Researcher: The target is a ferredoxin-NAD+ reductase from Pseudomonadota, possibly just one domain of it. The site mixes exposed hydrophobic side chains with acids and arginines, so a nanobody has to cover greasy surface while accommodating both kinds of charge.

The target sequence is: MTDSDRPPLVRIEPLGASFDAPDSLTLLEAAAFAHVSLPRSCRNGTCRSCLCRIVSGSVRYTIEWPGLSREEKADGYTLPCVAVATSDLVLDVPDAALIG

The starting nanobody is: QVKLEESGGGLVQAGRSLRLSCAASEHLDDDWVMGWFRQAPGKERESVAVIELEGGPTSYADSVKGRFTISRDNAKKTLYLQMNSLKPEDTAVYYCAAADLSPGGGVSWGQGTQVTVSS

Structure prediction before any mutation:
Amino acid sequence: MTDSDRPPLVRIEPLGASFDAPDSLTLLEAAAFAHVSLPRSCRNGTCRSCLCRIVSGSVRYTIEWPGLSREEKADGYTLPCVAVATSDLVLDVPDAALIG
Amino acid sequence: QVKLEESGGGLVQAGRSLRLSCAASEHLDDDWVMGWFRQAPGKERESVAVIELEGGPTSYADSVKGRFTISRDNAKKTLYLQMNSLKPEDTAVYYCAAADLSPGGGVSWGQGTQVTVSS
């Protein structure tokens, strides 16, 4: 059992970066404040440029209709620009980079 | 690189209010997000409030909802945090941060302003 007062921890693979992702931040925002660049274009969940795969963990969305098919959700895909961590996460984001 | 300068911190009695300001060195557009974070002694830095700069939503830590309000002026160069009903547990160094959400974009942090709430 994790400490319930601690924010979820997100780890980005293969980059290896980790950062806290409290429920007040989307994954895109939490990464950015932690010097981690994730791919994106629109930030509203429709263009799918931020699409990545959840290796482990779970998310919720800030919008009712994220631009994900039922099959993509079942296959573990997510949109960090409109997703919020609900557990510790490991994400597969090959294009992620550390920014200075 | 954007430079951020916080002001407005100080010593205040519980139940009172403070308003923090954060001046940015340049205009920030719709690909940016700004926020206030805080770090109390012996604790990790935590998110307090976040605002997306072009009509995006605001969000707040549960511990400050209903008491704190994040805002920015129309020129998009100054970020504010109105802190009402302050409690001793709000004592921390408060940091302003701005992040460019574009791919390859960077993040800037202010140097922090101390807020101390006495009982």
């Amino acid at each position: 059992m994790t400490d319930s007062d601690r924010p979820p921890l997100v780890r980005i693979e293969p980059l290896g970066a980790s950062f806290d992702a409290p429920d007040s931040l989307t994954l895109l925002e939490a990464a950015a404040f932690a010097h981690v660049s994730l791919p994106r274009s629109c930030r509203n969940g429709t263009c799918r440029s931020c699409l990545c795969r959840i290796v482990s963990g779970s998310v919720r969305y800030t919008i009712e209709w994220p631009g994900l098919s039922r099959e993509e959700k079942a296959d573990g895909y997510t949109l960090p620009c409109v997703a919020v961590a609900t557990s510790d996460l490991v994400l597969d984001v090959p294009d992620a980079a550390l920014i200075g | 690189q954007v430079k951020l300068e916080e002001s407005g911190g100080g010593l205040v009695q519980a139940g009172r209010s403070l308003r923090l300001s954060c001046a940015a060195s340049e205009h920030l557009d719709d690909d940016w997000v700004m926020g206030w974070f805080r770090q109390a002694p012996g604790k990790e830095r935590e998110s307090v409030a976040v605002i997306e700069l072009e009509g995006g939503p605001t969000s707040y830590a549960d511990s400050v909802k209903g008491r704190f309000t994040i805002s920015r002026d129309n020129a998009k160069k100054t970020l504010y945090l109105q802190m009402n009903s302050l409690k001793p547990e709000d004592t921390a160094v408060y940091y302003c941060a701005a992040a460019d959400l574009s791919p390859g974009g960077g993040v800037s942090w202010g140097q922090g302003t101390q807020v101390t709430v006495s009982s």

Modeller: All structures and outcomes here come from computation, not experiment. Numbering is sequential along each chain, not by an antibody scheme. Initially, the binder's Val33, Phe37, Ala97, Ala99, Val107 and Trp109 surround Phe33 on a target helix, while its Asp31 and Leu101 engage target Arg40. Each trial is compared with the incumbent, the best design so far.

Researcher: Is the Val33Pro + Gly35Lys variant predicted to bind more strongly than the starting design?

Modeller: No, far more weakly. In CDR1, Val33 rests against target Glu29 and Phe33, and Gly35 grazes Phe33. The variant has no reliable pose. Proline may distort the backbone, or lysine may force a charge into a hydrophobic space.

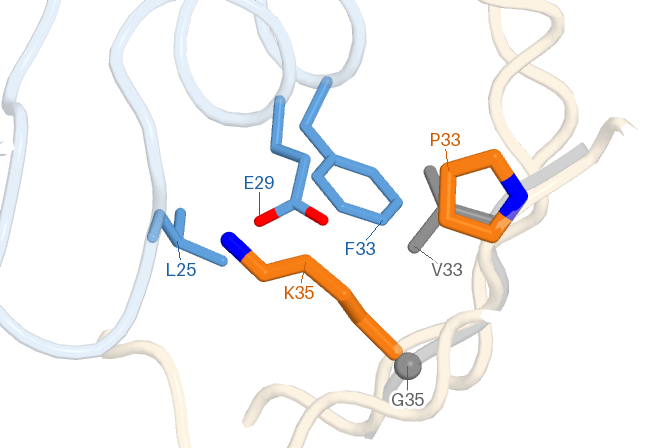
Val33Pro + Gly35Lys overlaid on the earlier pose near target Leu25, Glu29 and Phe33, with old side chains gray, new ones orange and target residues blue. In every panel, a dashed line is a polar contact in that particular model; the text goes by what most predictions agree on, which may be fewer bonds.

Researcher: Quick check on Ser102Asp + Val107Leu: predicted gain, loss or wash?

Modeller: A wash. In CDR3, Asp102 turns a faint contact into a salt bridge with target Arg40, and Leu107 keeps valine's contacts with target Phe33 and His35. Binder Trp109 loses Phe33, however, which may cancel any benefit.

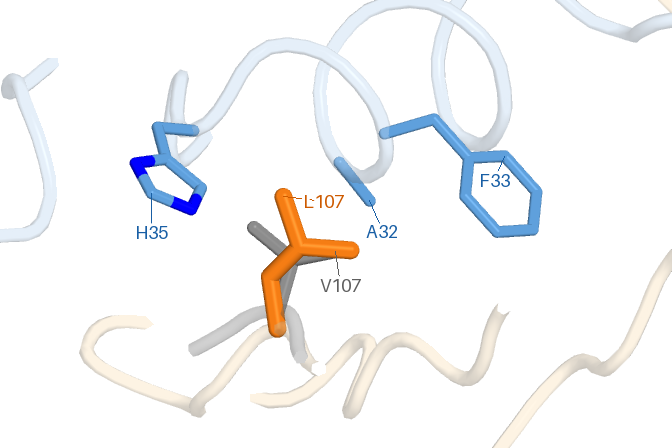
Val107Leu beside target Ala32, Phe33 and His35.

Researcher: After Ala97Tyr + Gly104Tyr, does the modelled binder attach better?

Modeller: No, much less well, and its placement is uncertain. Both positions are in CDR3, where Ala97 sits against target Phe33 and the Gly104 backbone hydrogen-bonds to target Ser37. An aromatic ring may be too bulky at either.

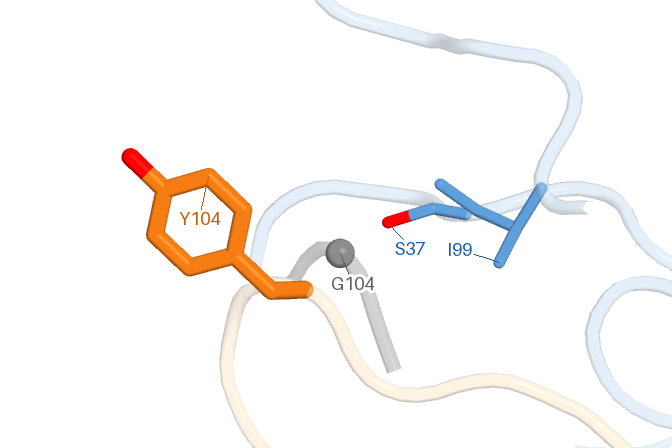
Gly104Tyr overlaid on the earlier pose near target Ser37 and Ile99.

Researcher: True or false: Asp30Leu + Val33Tyr is expected to outperform the incumbent.

Modeller: False, it is expected to underperform. In CDR1, Leu30 loses the backbone hydrogen bond to target Arg43, while Tyr33 adds target Ala32 to valine's contacts. Binder Leu101 and Gly105 gain contacts too, but Ser59 and Gly104 lose their hydrogen bonds to target Ser24 and Ser37. The larger ring may shift the whole binder.

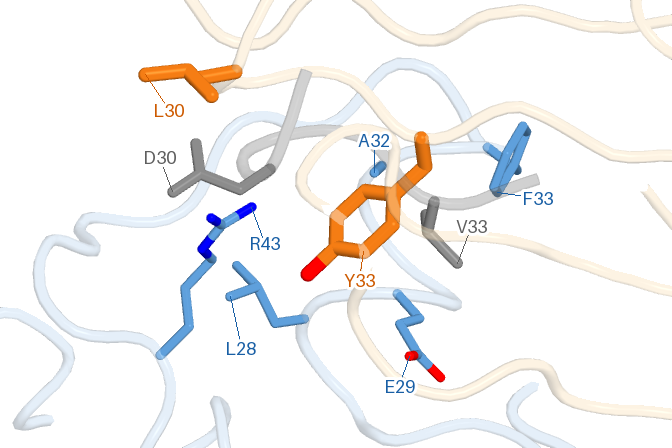
Asp30Leu + Val33Tyr near target Glu29, Ala32, Phe33 and Arg43.

Researcher: Should I prioritize Glu54Ala + Gly104Leu?

Modeller: No particular reason, as predicted binding is about unchanged. CDR2 position 54 has no steady target contact before or after. Leu104 gives up the hydrogen bond to target Ser37, so that bond looks dispensable here.

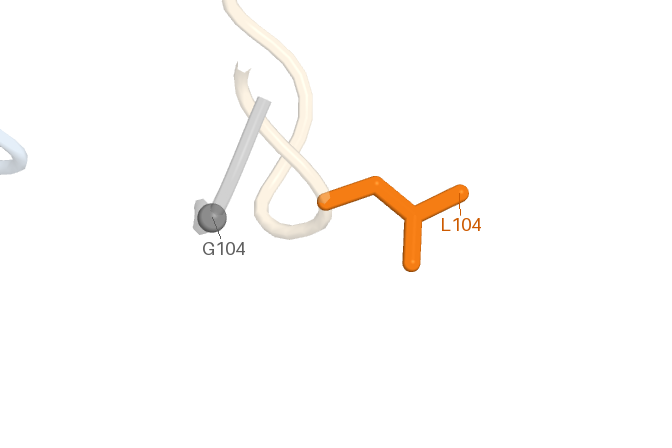
Gly104Leu with the old binder overlaid on the new pose and no target residue close enough to draw.

Researcher: Is Val50Met + Ala99Trp a stronger binder in the predictions?

Modeller: No, a far weaker one, with no dependable pose. Val50 in CDR2 touches target Leu25, and Ala99 in CDR3 fits against target Ala32 and Phe33. Both replacements stay hydrophobic but grow, so crowding is plausible.

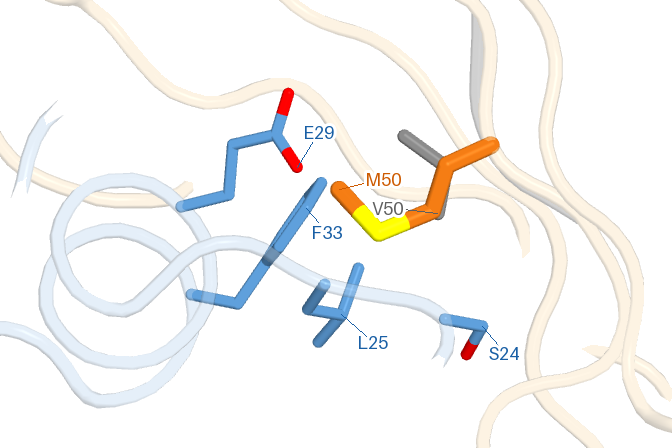
Val50Met overlaid on the earlier pose near target Leu25, Glu29 and Phe33.

Researcher: Ser102Gln + Gly106Ser: gain, loss or wash?

Modeller: A predicted wash. In CDR3, Gln102 loses serine's light contacts with target Ser37 and Arg40, and Ser106 only brushes target Ile99, as glycine does. Binder Pro103 settles against Arg40, to little apparent effect.

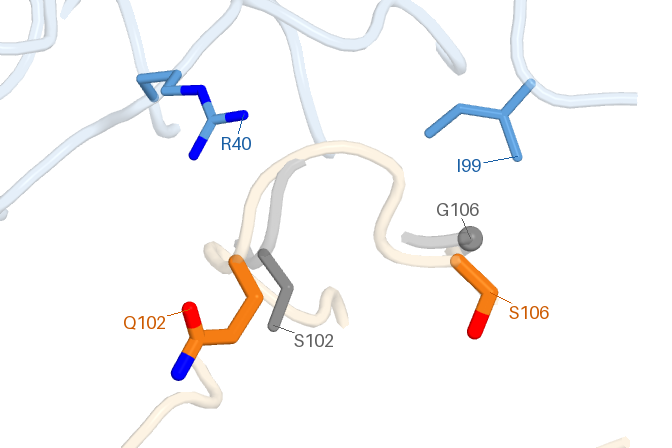
Ser102Gln + Gly106Ser near target Arg40 and Ile99.

Researcher: Does the binder attach better with Asp31Asn + Ala99Ser?

Modeller: No, it is predicted to attach less well, and the pose is unreliable. Asn31 in CDR1 lacks the charge for a salt bridge with target Arg40. Ser99 brings a hydroxyl to where alanine meets target Ala32 and Phe33, and burying it could be costly. Either might be responsible.

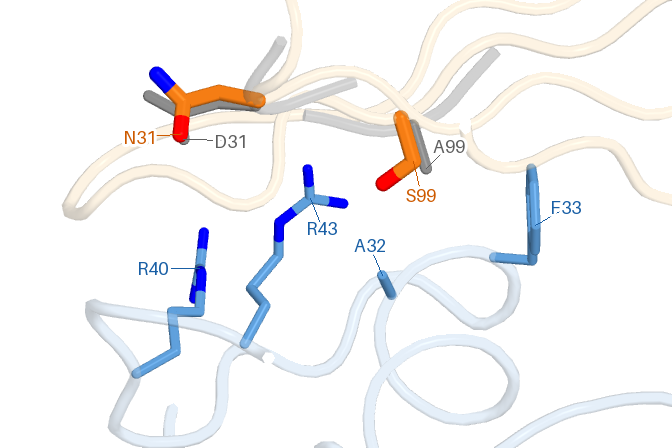
Asp31Asn + Ala99Ser near target Ala32, Phe33, Arg40 and Arg43.

Researcher: True or false: Glu52Ser + Ala97Phe would beat the incumbent.

Modeller: False, it is computed to fall far behind, without a trustworthy pose. Ser52 removes a CDR2 acid lying near target Glu29, which should ease repulsion. That casts suspicion on Phe97, since tyrosine there also accompanies a large loss. Target Phe33 may leave no room for a ring.

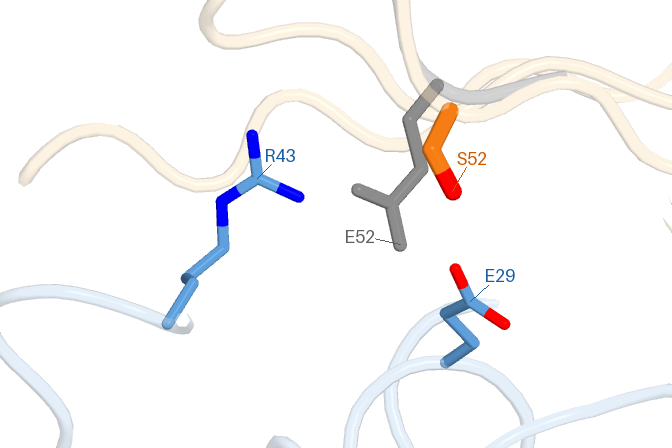
Glu52Ser overlaid on the earlier pose near target Glu29 and Arg43.

Researcher: Should Val50Tyr + Ala99Leu be a priority?

Modeller: No, predicted binding falls sharply and no convincing pose emerges. Again, the side chains facing target Leu25 and the Ala32 and Phe33 patch grow together. The fit there seems tight, though neither position is tested alone.

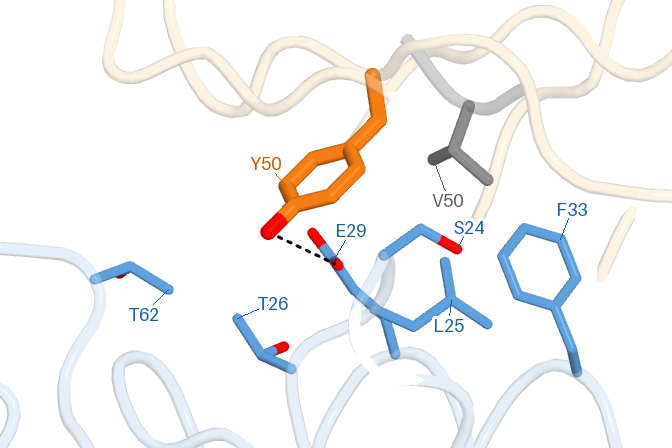
Val50Tyr near target Ser24, Leu25, Glu29 and Phe33.

Researcher: Is Pro103Tyr + Gly106Arg predicted to be stronger than the incumbent?

Modeller: Yes, stronger, and it becomes the incumbent. Both original CDR3 residues only skim the target. Tyr103 now lies along target Ser37, Leu38 and Pro39 and hydrogen-bonds to the Asp95 backbone, while Arg106 leans on target Ile99. Tyrosine offers both a flat surface and a hydroxyl, and arginine has a long nonpolar stem, so both may help fill unused space.

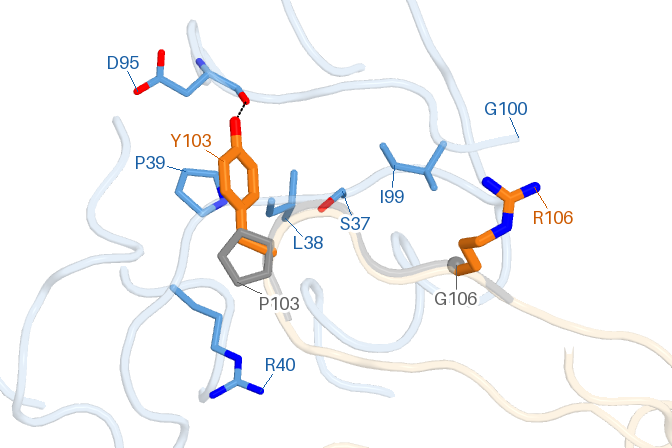
Pro103Tyr + Gly106Arg near target Ser37, Leu38, Pro39, Asp95 and Ile99.

Researcher: Gain, loss or wash for Gly35Val + Gly105Val?

Modeller: A large predicted loss. Both valines make firmer contacts than glycine, Val35 with target Phe33 and Val105 with target Ala32 and Ile99. But binder Asp31 loses its salt bridge to Arg40, Val33 loses Phe33, and Ala99 loses Ala32. The added bulk may wedge the surfaces apart.

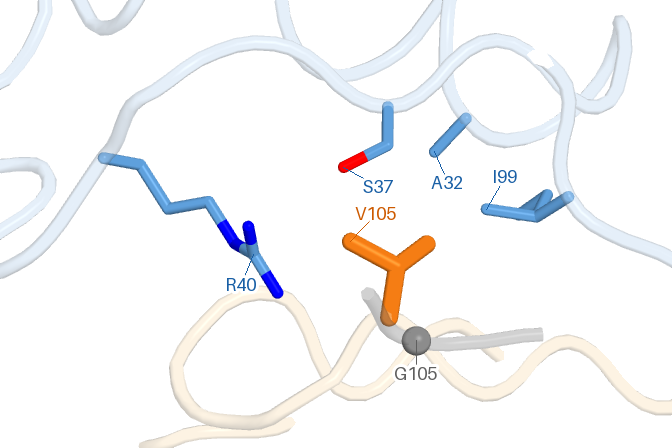
Gly105Val near target Ala32, Ser37, Arg40 and Ile99.

Researcher: Does Leu101Phe + Gly105Arg improve attachment?

Modeller: No, predicted attachment is much poorer, with no settled pose. In CDR3, Leu101 nestles among target Leu28, Glu29 and Arg43, its backbone bonded to Arg40, and Gly105 lies just off target Ser37 and Ile99. A rigid ring may not fit the first space, or a long side chain the second.

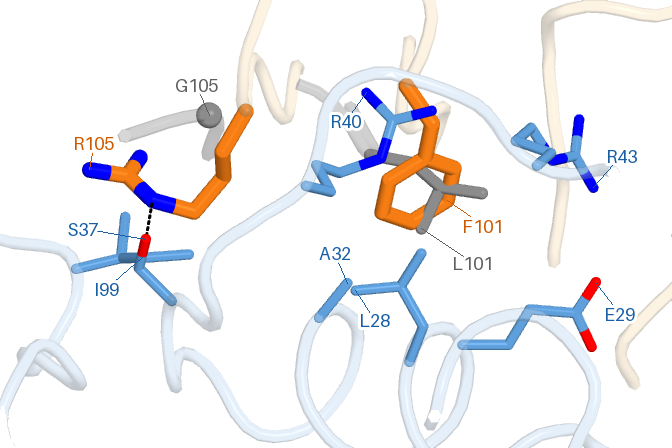
Leu101Phe + Gly105Arg near target Leu28, Glu29, Ser37, Arg40 and Ile99.

Researcher: True or false: Asp31Arg + Glu52Arg would outperform the incumbent.

Modeller: True in the predictions, so both replacements carry forward. Where Glu52 faces the like charge of target Glu29, Arg52 forms a salt bridge with it and hydrogen-bonds to the target's Ser24 backbone. Arg31 gives up the salt bridge to target Arg40 and only grazes Arg40 and Arg43. The contacts point to position 52 as the source of the gain, though it is not isolated.

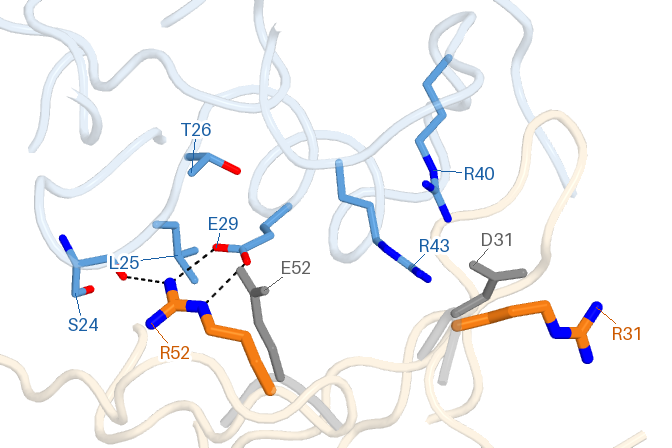
Asp31Arg + Glu52Arg near target Ser24, Glu29, Arg40 and Arg43.

Researcher: Should I prioritize Ser102Glu + Arg106Val?

Modeller: No, expected binding falls. Glu102 comes near target Arg40 and Arg43 but makes no salt bridge. The shorter Val106 hardly reaches target Ile99, and binder Tyr103 comes away from Ser37, Leu38 and Pro39. Arg106 may help hold that part of CDR3 in place.

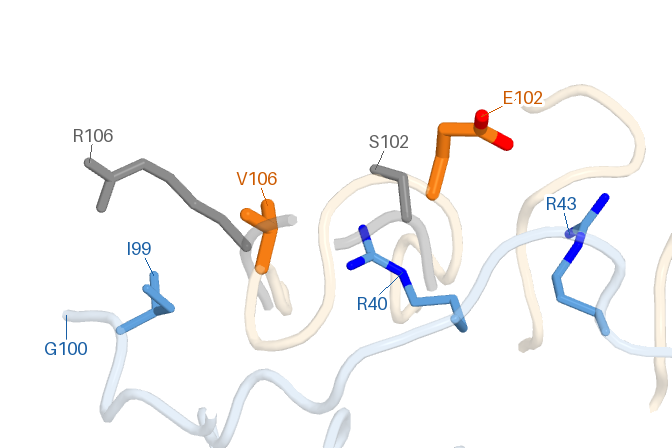
Ser102Glu + Arg106Val near target Arg40, Arg43 and Ile99.

Researcher: Is Ala98Pro + Leu101Ile a stronger binder?

Modeller: No, it is modelled as far weaker, and its pose is doubtful. Ala98 has only a glancing contact with target Phe33, but proline could bend the base of CDR3. Isoleucine branches closer to the backbone than leucine, which might disturb position 101's contact with target Glu29 and its hydrogen bond to Arg40.

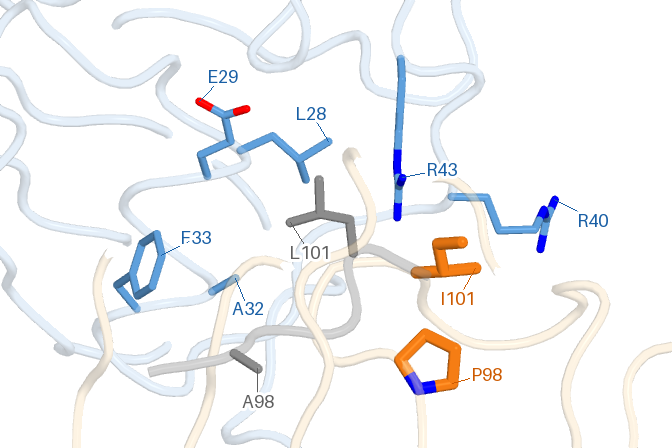
Ala98Pro + Leu101Ile near target Glu29, Phe33 and Arg40.

Researcher: Ser59Ala + Ala97Gly: gain, loss or wash?

Modeller: A computed wash. Ala59 in CDR2 still touches target Ser24 but loses the hydrogen bond to its backbone, and Gly97 keeps little contact with target Phe33. Neither the hydroxyl nor the methyl seems essential, so position 97 appears to tolerate shrinking better than growing.

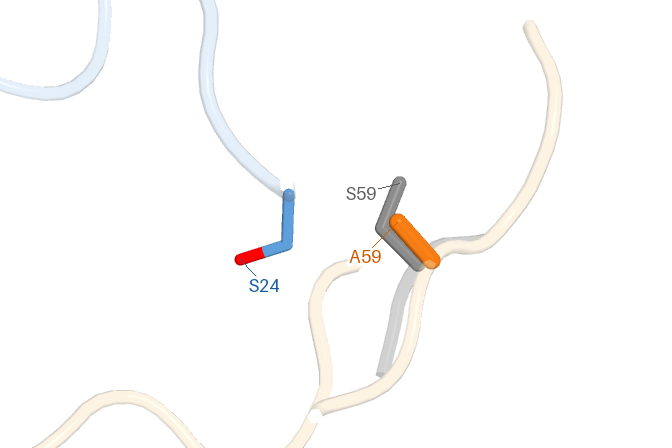
Ser59Ala beside target Ser24.

Researcher: After Val33Ile + Pro57Val, does the binder attach better?

Modeller: Yes, it is predicted to, and both replacements are kept. In the incumbent, Val33 contacts target Phe33. Ile33 reaches Glu29 as well, and binder Val50 now also meets Phe33. One extra carbon may fill the space without the disruption that accompanies tyrosine. CDR2 position 57 has no steady target contact either way, so the contacts cannot explain any part it plays.

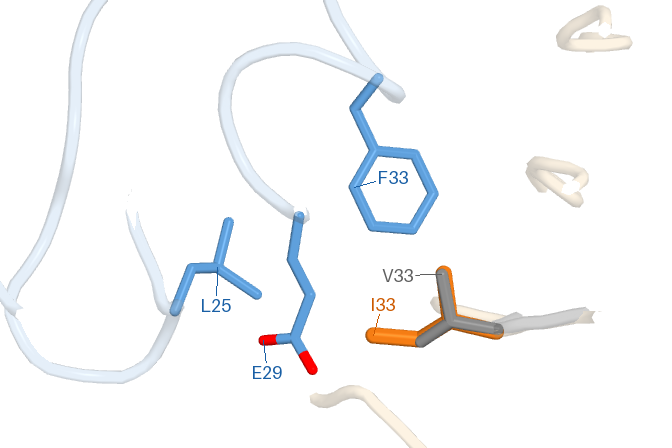
Val33Ile beside target Leu25, Glu29 and Phe33.

Researcher: Which design is best overall?

Modeller: That one, carrying Asp31Arg + Val33Ile + Glu52Arg + Pro57Val + Pro103Tyr + Gly106Arg. It is predicted to bind far better than the start, with moderate confidence in the interface.

Its sequence is: QVKLEESGGGLVQAGRSLRLSCAASEHLDDRWIMGWFRQAPGKERESVAVIRLEGGVTSYADSVKGRFTISRDNAKKTLYLQMNSLKPEDTAVYYCAAADLSYGGRVSWGQGTQVTVSS

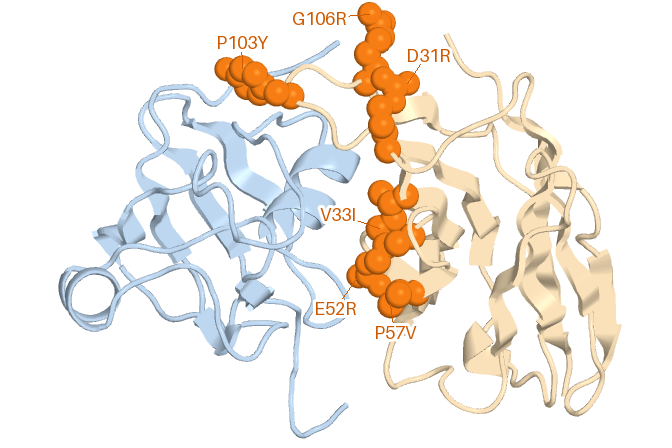
The final complex, with the target pale blue, the binder pale orange and side chains that differ from the start as orange spheres.

Researcher: What does this target want from a binder?

Modeller: The predictions favor a snug hydrophobic cradle for target Phe33, formed by binder Ile33, Phe37, Val50, Ala97, Ala99, Val107 and Trp109. They favor medium aliphatic side chains at 33 and 50, alanine or glycine at 97, alanine at 99, and glycine at 35 and 105.

Around that core, they favor a positive charge at binder 52 for target Glu29, leucine at 101 beside target Arg40 and Arg43, tyrosine at 103 over target Leu38 and Pro39, and a long side chain at 106 for target Ile99. Binder Glu54 also ends up in a salt bridge with target Arg43. The binder's framework Glu44 and Asp62 remain near the like charges of target Asp20 and Asp23, and are untested.

The things to avoid are extra bulk in the cradle, proline at 33 or 98, and new contacts that displace existing ones. Because the replacements come in pairs, these preferences for single positions remain inferences.